# Shaping a Minibinder for a Hymenobacter Protein

An arginine, offering a positive charge from a strand close to two phenylalanines, is the landmark of this site. The target is a carboxypeptidase regulatory-like domain-containing protein from Hymenobacter, possibly one domain of it, and the binder is a helical miniprotein of 68 residues.

Target sequence: MVFLSFRAVAAGAGQAARITLLSSQAAPGRLKPQPATPPSAFPEYLAVKLLDAAGQPLGEAIVLEHPLRKTVEYTNEKQQLGQRLVSLPEAEFFVRLAPPAQATQVRVEEFADATLLAASSFPL

Starting binder: SDELIDEYLRELRRLFELSNREFRTARRLFRRILDEMEGDDDDSIEAVYMVLKQYYREREERRRRERQ

Computed backbone of the complex, before any changes:
């Protein structure tokens, strides 16, 4: 399996984040099959894809909550549960993958309200 | 075993001087990765430790370059 770490940096109001690959590490072991997270789970999300040398997608995308815009829960003065959106200037985030032999790239796509804002690709 | 996981987490905290927040993040990540793996034996635990050790080593190096 492969562990990827990324950094996301906010680029200003209405702009897509800047995403960089910080590291890619192979490790022994196998990943369990994981249930897919639907894109509808988050208003803003990232989709992570593996690509072959020709840029063709390999398998389904991994969907992540946007690392710079997270929903957090809180209890107000009346002990009622509420939700708040937290914006961060930067964050690091991690992805675990089982790349097939053909995988040569990882692509990270940023979505807001089902609209692709930006995409970045990195060599594996 | 939980004891080995805790021992590795303390080692990460010591080596990289992790704050309380960073340590909580490392603990969650360690357990999350291990839960995603088909194995949970001591070899699997060591593999996760080695990945996180390398990540924190690289992070420390990046932080030095950014201060220069």
């Amino acid at each position: 399996m492969v562990f990827l770490s990324f950094r996301a940096v906010a680029a200003g109001a209405g702009q897509a984040a800047r995403i960089t690959l910080l590291s890619s590490q192979a490790a022994p072991g196998r990943l369990k099959p994981q249930p897919a997270t639907p894109p509808s789970a988050f208003p803003e999300y990232l989709a992570v894809k593996l690509l072959d040398a020709a840029g063709q997608p390999l398998g389904e995308a991994i969907v992540l909550e946007h690392p710079l815009r997270k929903t957090v829960e809180y209890t107000n003065e009346k002990q009622q549960l509420g939700q708040r959106l937290v914006s961060l200037p930067e964050a690091e985030f991690f992805v675990r993958l089982a790349p097939p032999a053909q995988a040569t790239q990882v692509r990270v796509e940023e979505f807001a309200d089902a609209t692709l804002l930006a995409a970045s690709s990195f060599p594996l | 075993s939980d004891e080995l996981i805790d021992e590795y987490l303390r080692e990460l905290r010591r080596l990289f001087e992790l704050s309380n927040r960073e340590f909580r993040t490392a603990r969650r990540l360690f357990r999350r990765i291990l839960d995603e793996m088909e194995g949970d034996d001591d070899d699997s635990i060591e593999a996760v430790y080695m990945v996180l050790k390398q990540y924190y080593r690289e992070r420390e190096e990046r932080r030095r370059r950014e201060r220069q």

The arginine is target R96, and the phenylalanines are target F3 and F94. The binder's second and third helices lie against the target's strands and its loop from P28 to Q34.

All structures and binding outcomes here are computed predictions, not measurements. Each mutant carries one or more swaps in the binder and is compared with the baseline, the best design so far.

## 1. E36V

What happens when valine replaces this helix 2 glutamate?

Result: A large predicted loss. Binder E36 forms a salt bridge with target R96, rests against target Q34 and shares a backbone hydrogen bond with target K32. The mutant cannot be placed reliably on the target, so its contacts are unknown. Valine's lack of charge and poor fit in helices may both matter.

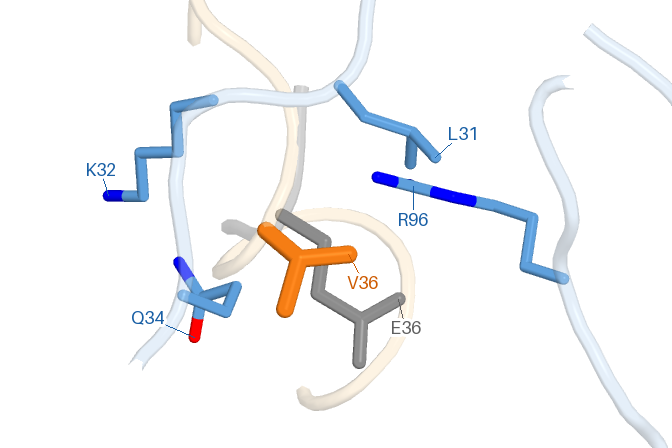
Binder E36V with target L31, K32, Q34 and R96; close-ups show the old side chain in gray, the new in orange and target residues in blue. Here and below, any dashes link polar atoms that lie close in one sampled model; the text counts only contacts that most of the models share.

## 2. I33T

How does a smaller, more polar side chain fare at helix 2 position 33?

Result: A predicted gain, making this the baseline. Isoleucine touches target F3 and R96, while threonine touches target M1 and R96. Binder L29 and L52 now reach target F3, and binder E36 settles against target R96, though binder R62 loses its salt bridge to target E92. The smaller residue may let its neighbours sit closer.

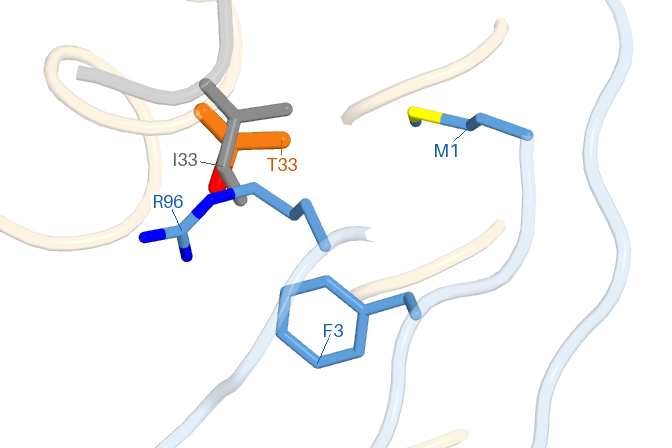
Binder I33T with target M1, F3 and R96.

## 3. R32Q

What does removing a positive charge from helix 2 do?

Result: No appreciable change in the score, so the baseline stays. Binder R32 sits near the like charge of target R96, which glutamine only grazes. Relieving that repulsion appears to be worth little alone.

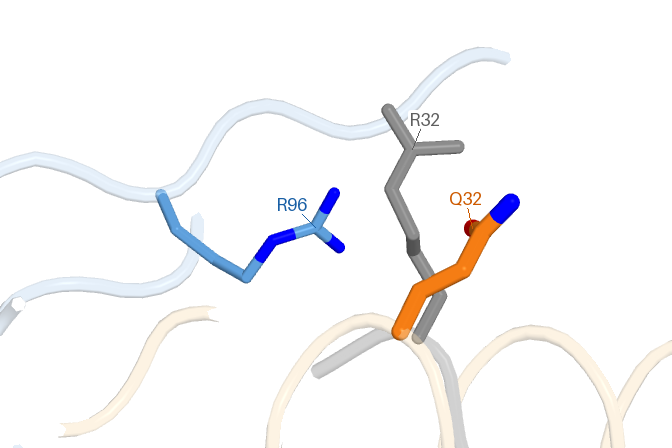
Binder R32Q with target R96.

## 4. M37L

How does leucine compare with methionine in the loop after helix 2?

Result: A tie by the score. Both hydrophobic residues lean on target M1. Leucine adds target G29, while binder E58 loses a hydrogen bond to target Q25. Methionine stays.

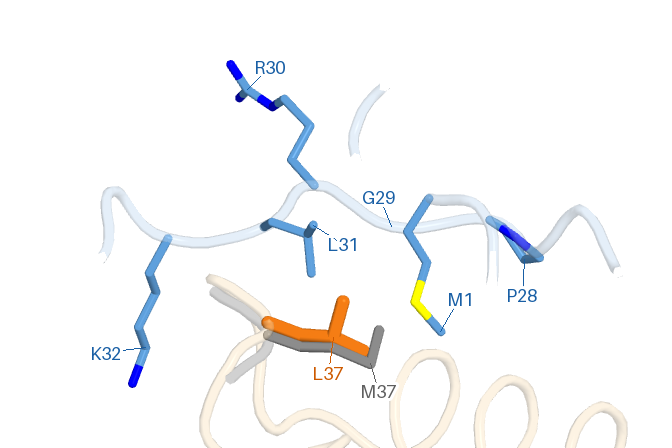
Binder M37L with target M1 and P28 through K32.

## 5. R32E, A47S, M50I and V51L

What follows from a charge reversal in helix 2 and three swaps in helix 3?

Result: The mutant is superior by the score, and all four swaps enter the baseline. Binder E32 turns repulsion into a salt bridge with target R96. Where alanine only touches target P28, serine hydrogen-bonds to its backbone. Binder L51 keeps valine's contacts with target F3 and A27 and extends to M1, Q25 and A26. Neither residue at binder position 50 makes a lasting contact.

Binder T33 also gains a hydrogen bond to target R96, and binder Y55 gains packing against target F3 and E92. No single swap can take the credit.

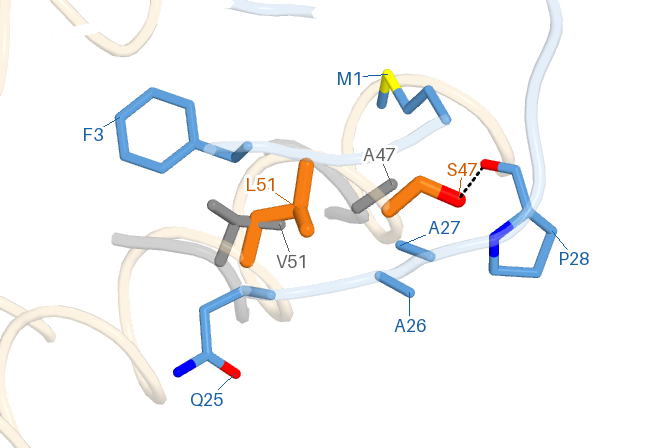
Binder V51L and A47S with target M1, F3 and Q25 through P28.

## 6. D35N, E38V, Y55A and E58R

What happens when three acids and a tyrosine are replaced together?

Result: Far inferior by the score. In helix 3, binder Y55 covers target F3, S5, E92 and F94 and hydrogen-bonds to E92; alanine keeps only F3. Binder R58 touches target S23 but lacks glutamate's hydrogen bond to Q25. Binder positions 35 and 38 keep their backbone bonds, though V38 lets go of target L31. The missing ring is a plausible cause, but it is not isolated here.

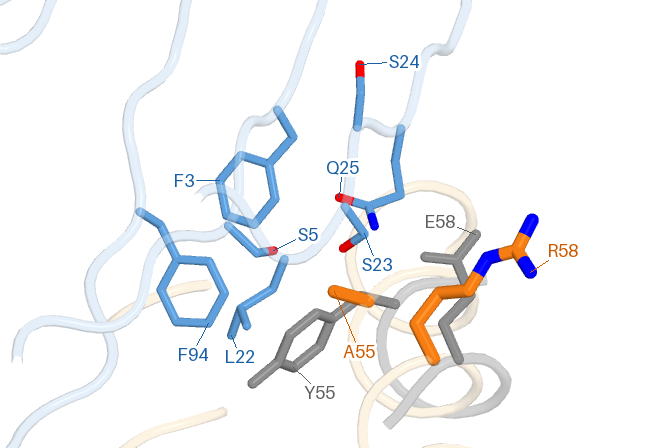
Binder Y55A and E58R with target F3, S5, L22 through Q25, and F94.

## 7. Q54G

What is the effect of removing a side chain in helix 3?

Result: A large predicted gain, and G54 joins the baseline. Glutamine rests against target Q25, whereas glycine hydrogen-bonds to it through the binder backbone. Binder I50 now reaches target A27, binder E58 bonds to target S23, and binder R62 bonds to the backbone of target L22. Glycine usually destabilizes helices, but here it probably lets the helix approach the strand more closely.

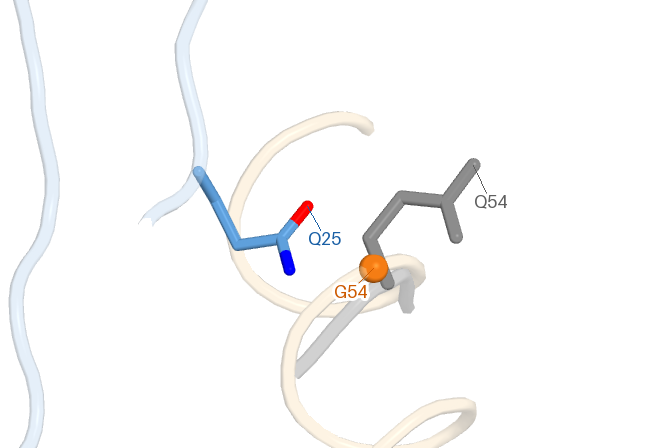
Binder Q54G with target Q25.

## 8. E32L, E36L, E38D and E58R

How does the interface respond when four glutamates change?

Result: A predicted loss. Leucines at binder positions 32 and 36 give up both salt bridges to target R96. The shorter binder D38 keeps its backbone bond to target R30 but loses the salt bridge. Binder R58 merely touches target S23, where glutamate hydrogen-bonds to S23 and Q25. Binder L29 and T33 also lose some packing. The lost polar pairings probably contribute, in unknown shares.

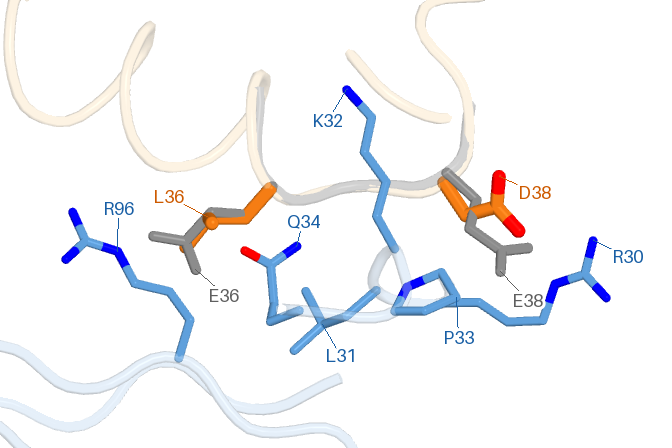
Binder E38D and E36L with target R30 through Q34, and R96.

## 9. Y55I

How does isoleucine fare in place of the helix 3 tyrosine?

Result: Inferior by the score. Isoleucine touches target F3 and Q25 but gives up S5, F94 and E92, including the hydrogen bond. Binder T33 replaces binder L29 against target F3. This single swap suggests that hydrophobicity alone cannot match tyrosine's broad ring and hydroxyl.

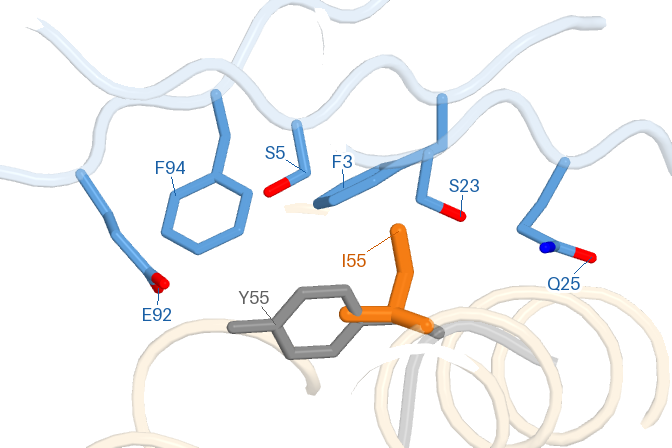
Binder Y55I with target F3, S5, S23, Q25, E92 and F94.

## 10. D35Q

What does a neutral amide do near the end of helix 2?

Result: The score is essentially level. Binder position 35 bonds to target K32 through its own backbone, which glutamine does as well as aspartate. The baseline is kept.

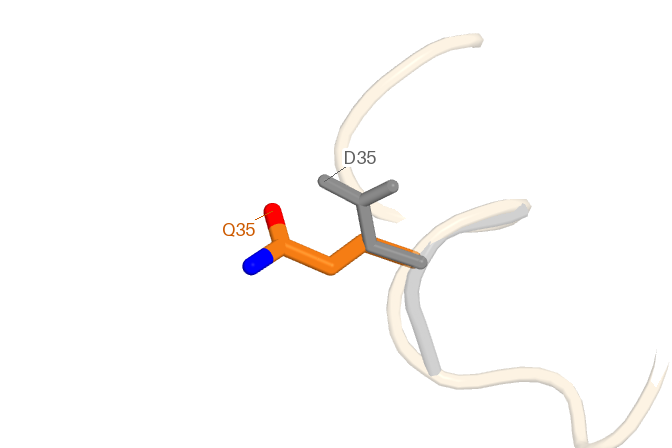
Binder D35Q, with no target residue near enough to draw.

## 11. D35E

What about a longer acid at the same position?

Result: No predicted gain or loss. The backbone bond to target K32 persists and the extra length finds no partner, so aspartate stays.

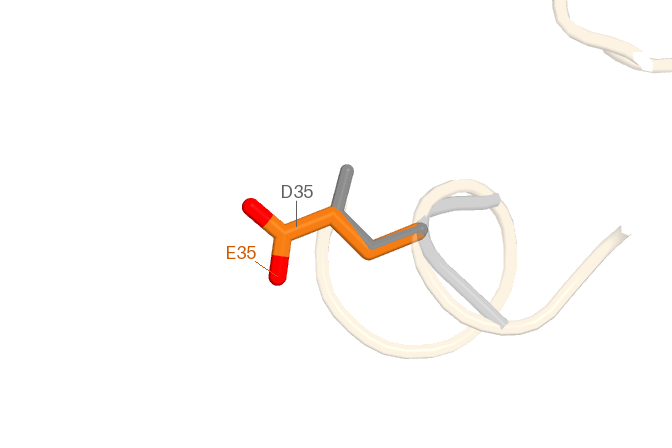
Binder D35E, with no target residue near enough to draw.

## 12. L52V

What comes of shortening this helix 3 leucine?

Result: A predicted loss. Leucine reaches target F3, while valine holds no lasting contact. Binder M37 and E58 gain packing on target G29 and S23 respectively, apparently too little to compensate. Leucine's reach, and perhaps its better fit in a helix, seems to matter.

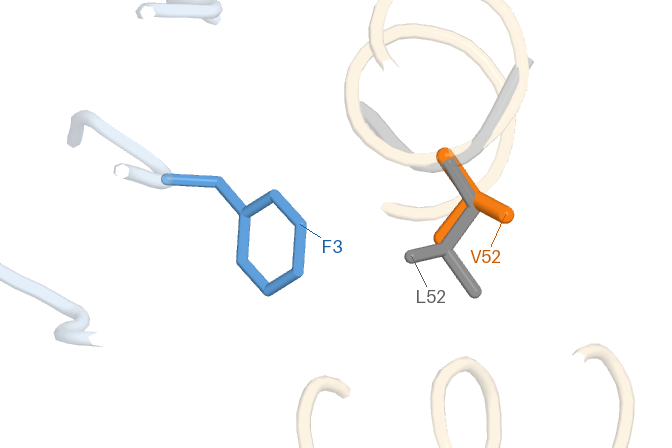
Binder L52V with target F3.

## 13. M37F, L51N, L52V and Y55L

What happens when four of the binder's hydrophobic contact residues change at once?

Result: The predicted loss is large. Binder F37 keeps target M1 and adds G29. Binder N51 bonds to the backbone of target P28 but drops leucine's contacts with M1, Q25 and A26. Binder V52 again misses target F3, and binder L55 touches only target F3 and Q25. Elsewhere, contacts with target R96 weaken and binder R28 nears the like charge of target K70. Thinner packing over the strands is a likely, though unisolated, cause.

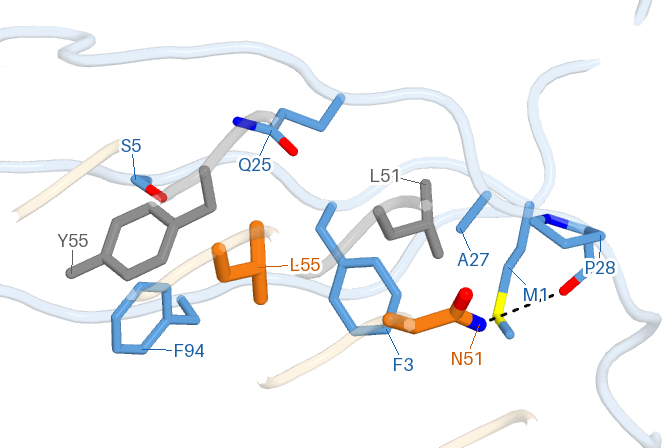
Binder L51N and Y55L with target M1, F3, S5, Q25, A27, P28 and F94.

## 14. E38M

How does methionine compare with glutamate in the binder's loop?

Result: The two score about equally, and E38 stays. Methionine loses the salt bridge to target R30 but keeps the backbone bond to it and the packing along R30, L31 and K32. The charge therefore seems dispensable.

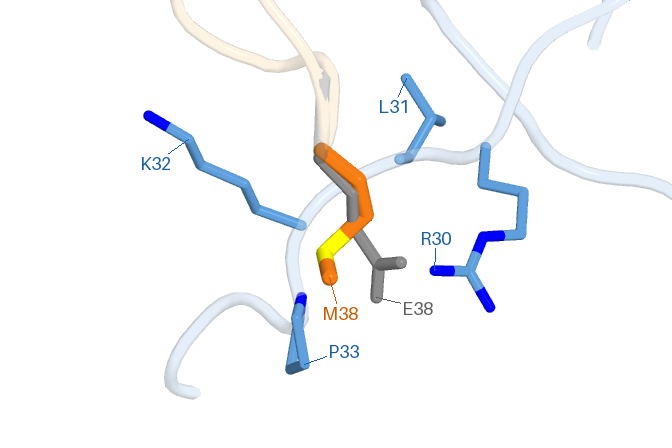
Binder E38M with target R30 through P33.

## 15. E36K, S47D, G54A and E58K

What do two lysines, an aspartate and an added methyl group do together?

Result: This mutant is far inferior by the score. Binder K36 bonds to target Q34 but replaces the R96 salt bridge with a like charge. Binder D47 loses serine's bond to target P28, and binder A54 only brushes target Q25. Binder K58 trades bonds with target S23 and Q25 for one to the S24 backbone. Binder I50 and L51 lose packing too, suggesting that helix 3 is pushed outward, though no one swap can be blamed.

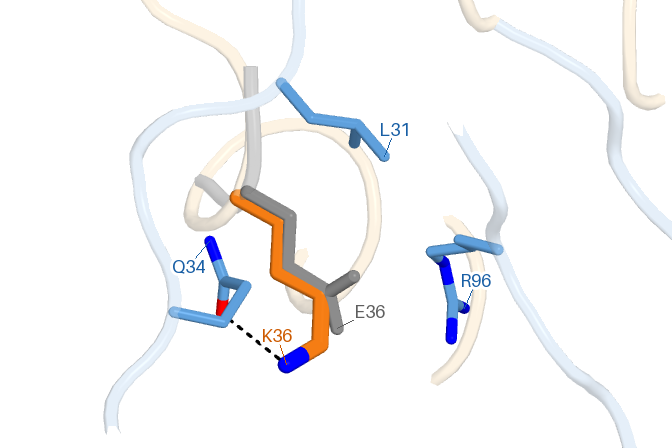
Binder E36K with target L31, Q34 and R96.

## 16. M37V

How does a small branched residue fare at loop position 37?

Result: The prediction hardly moves, so the baseline holds. Valine still touches target M1, although binder L29 slips off target F3 and binder E38 off target L31. As with leucine, a modest hydrophobic contact seems sufficient.

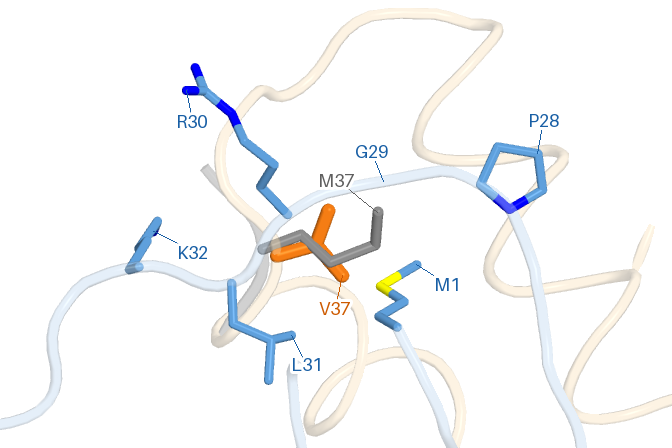
Binder M37V with target M1 and P28 through K32.

## 17. E32M

What happens when binder position 32 becomes uncharged?

Result: Neither superior nor inferior by the score, and E32 stays. Methionine scarcely meets target R96, so the salt bridge disappears, along with binder T33's hydrogen bond to R96. Binder E36 still pairs with that arginine, which may be enough.

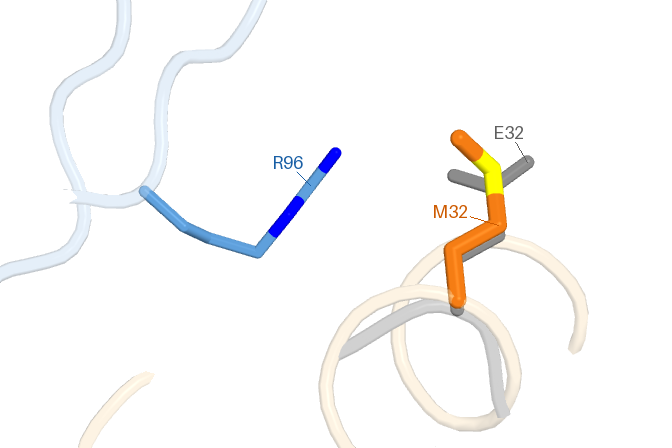
Binder E32M with target R96.

## 18. E32L

And what does leucine do there?

Result: Another draw, leaving the baseline in place. Leucine has no lasting target contact, and the same two bonds to target R96 vanish. This suggests that mutant 8's predicted loss involves its other swaps, and that E32's charge is not the main source of mutant 5's gain.

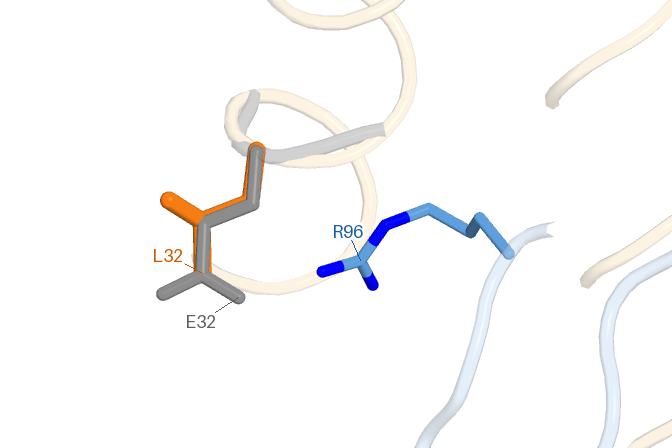
Binder E32L with target R96.

## What this target wants

The best design is mutant 7, carrying R32E, I33T, A47S, M50I, V51L and Q54G. It is far superior to the start by the score, and its interface is predicted with confidence.

Final binder: SDELIDEYLRELRRLFELSNREFRTARRLFRETLDEMEGDDDDSIESVYILLKGYYREREERRRRERQ

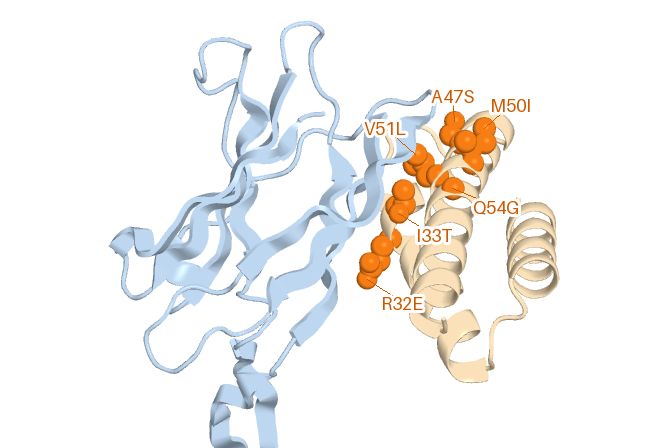
The final complex, with the target in pale blue, the binder in pale orange and side chains that differ from the start as orange spheres.

The predictions favor a helix 3 that lies close to the target's strands: glycine at binder position 54 against target Q25, leucine at 52 on target F3, and tyrosine at 55 spanning target F3, S5, E92 and F94. Binder L51, S47 and E58 add broad packing and hydrogen bonds, though they are tested only in groups.

In helix 2, the predictions favor threonine over isoleucine at binder position 33 and glutamate at 36, both facing target R96. Binder positions 32, 35, 37 and 38 tolerate the single swaps tried, with 35 and 38 bonding through the backbone and 37 accepting several hydrophobic residues.

They argue against valine at binder position 36 or 52, an aliphatic replacement for Y55, and glutamine at 54. Every mutant with a positive charge at 36 or 58 also shows a predicted loss, although always alongside other swaps.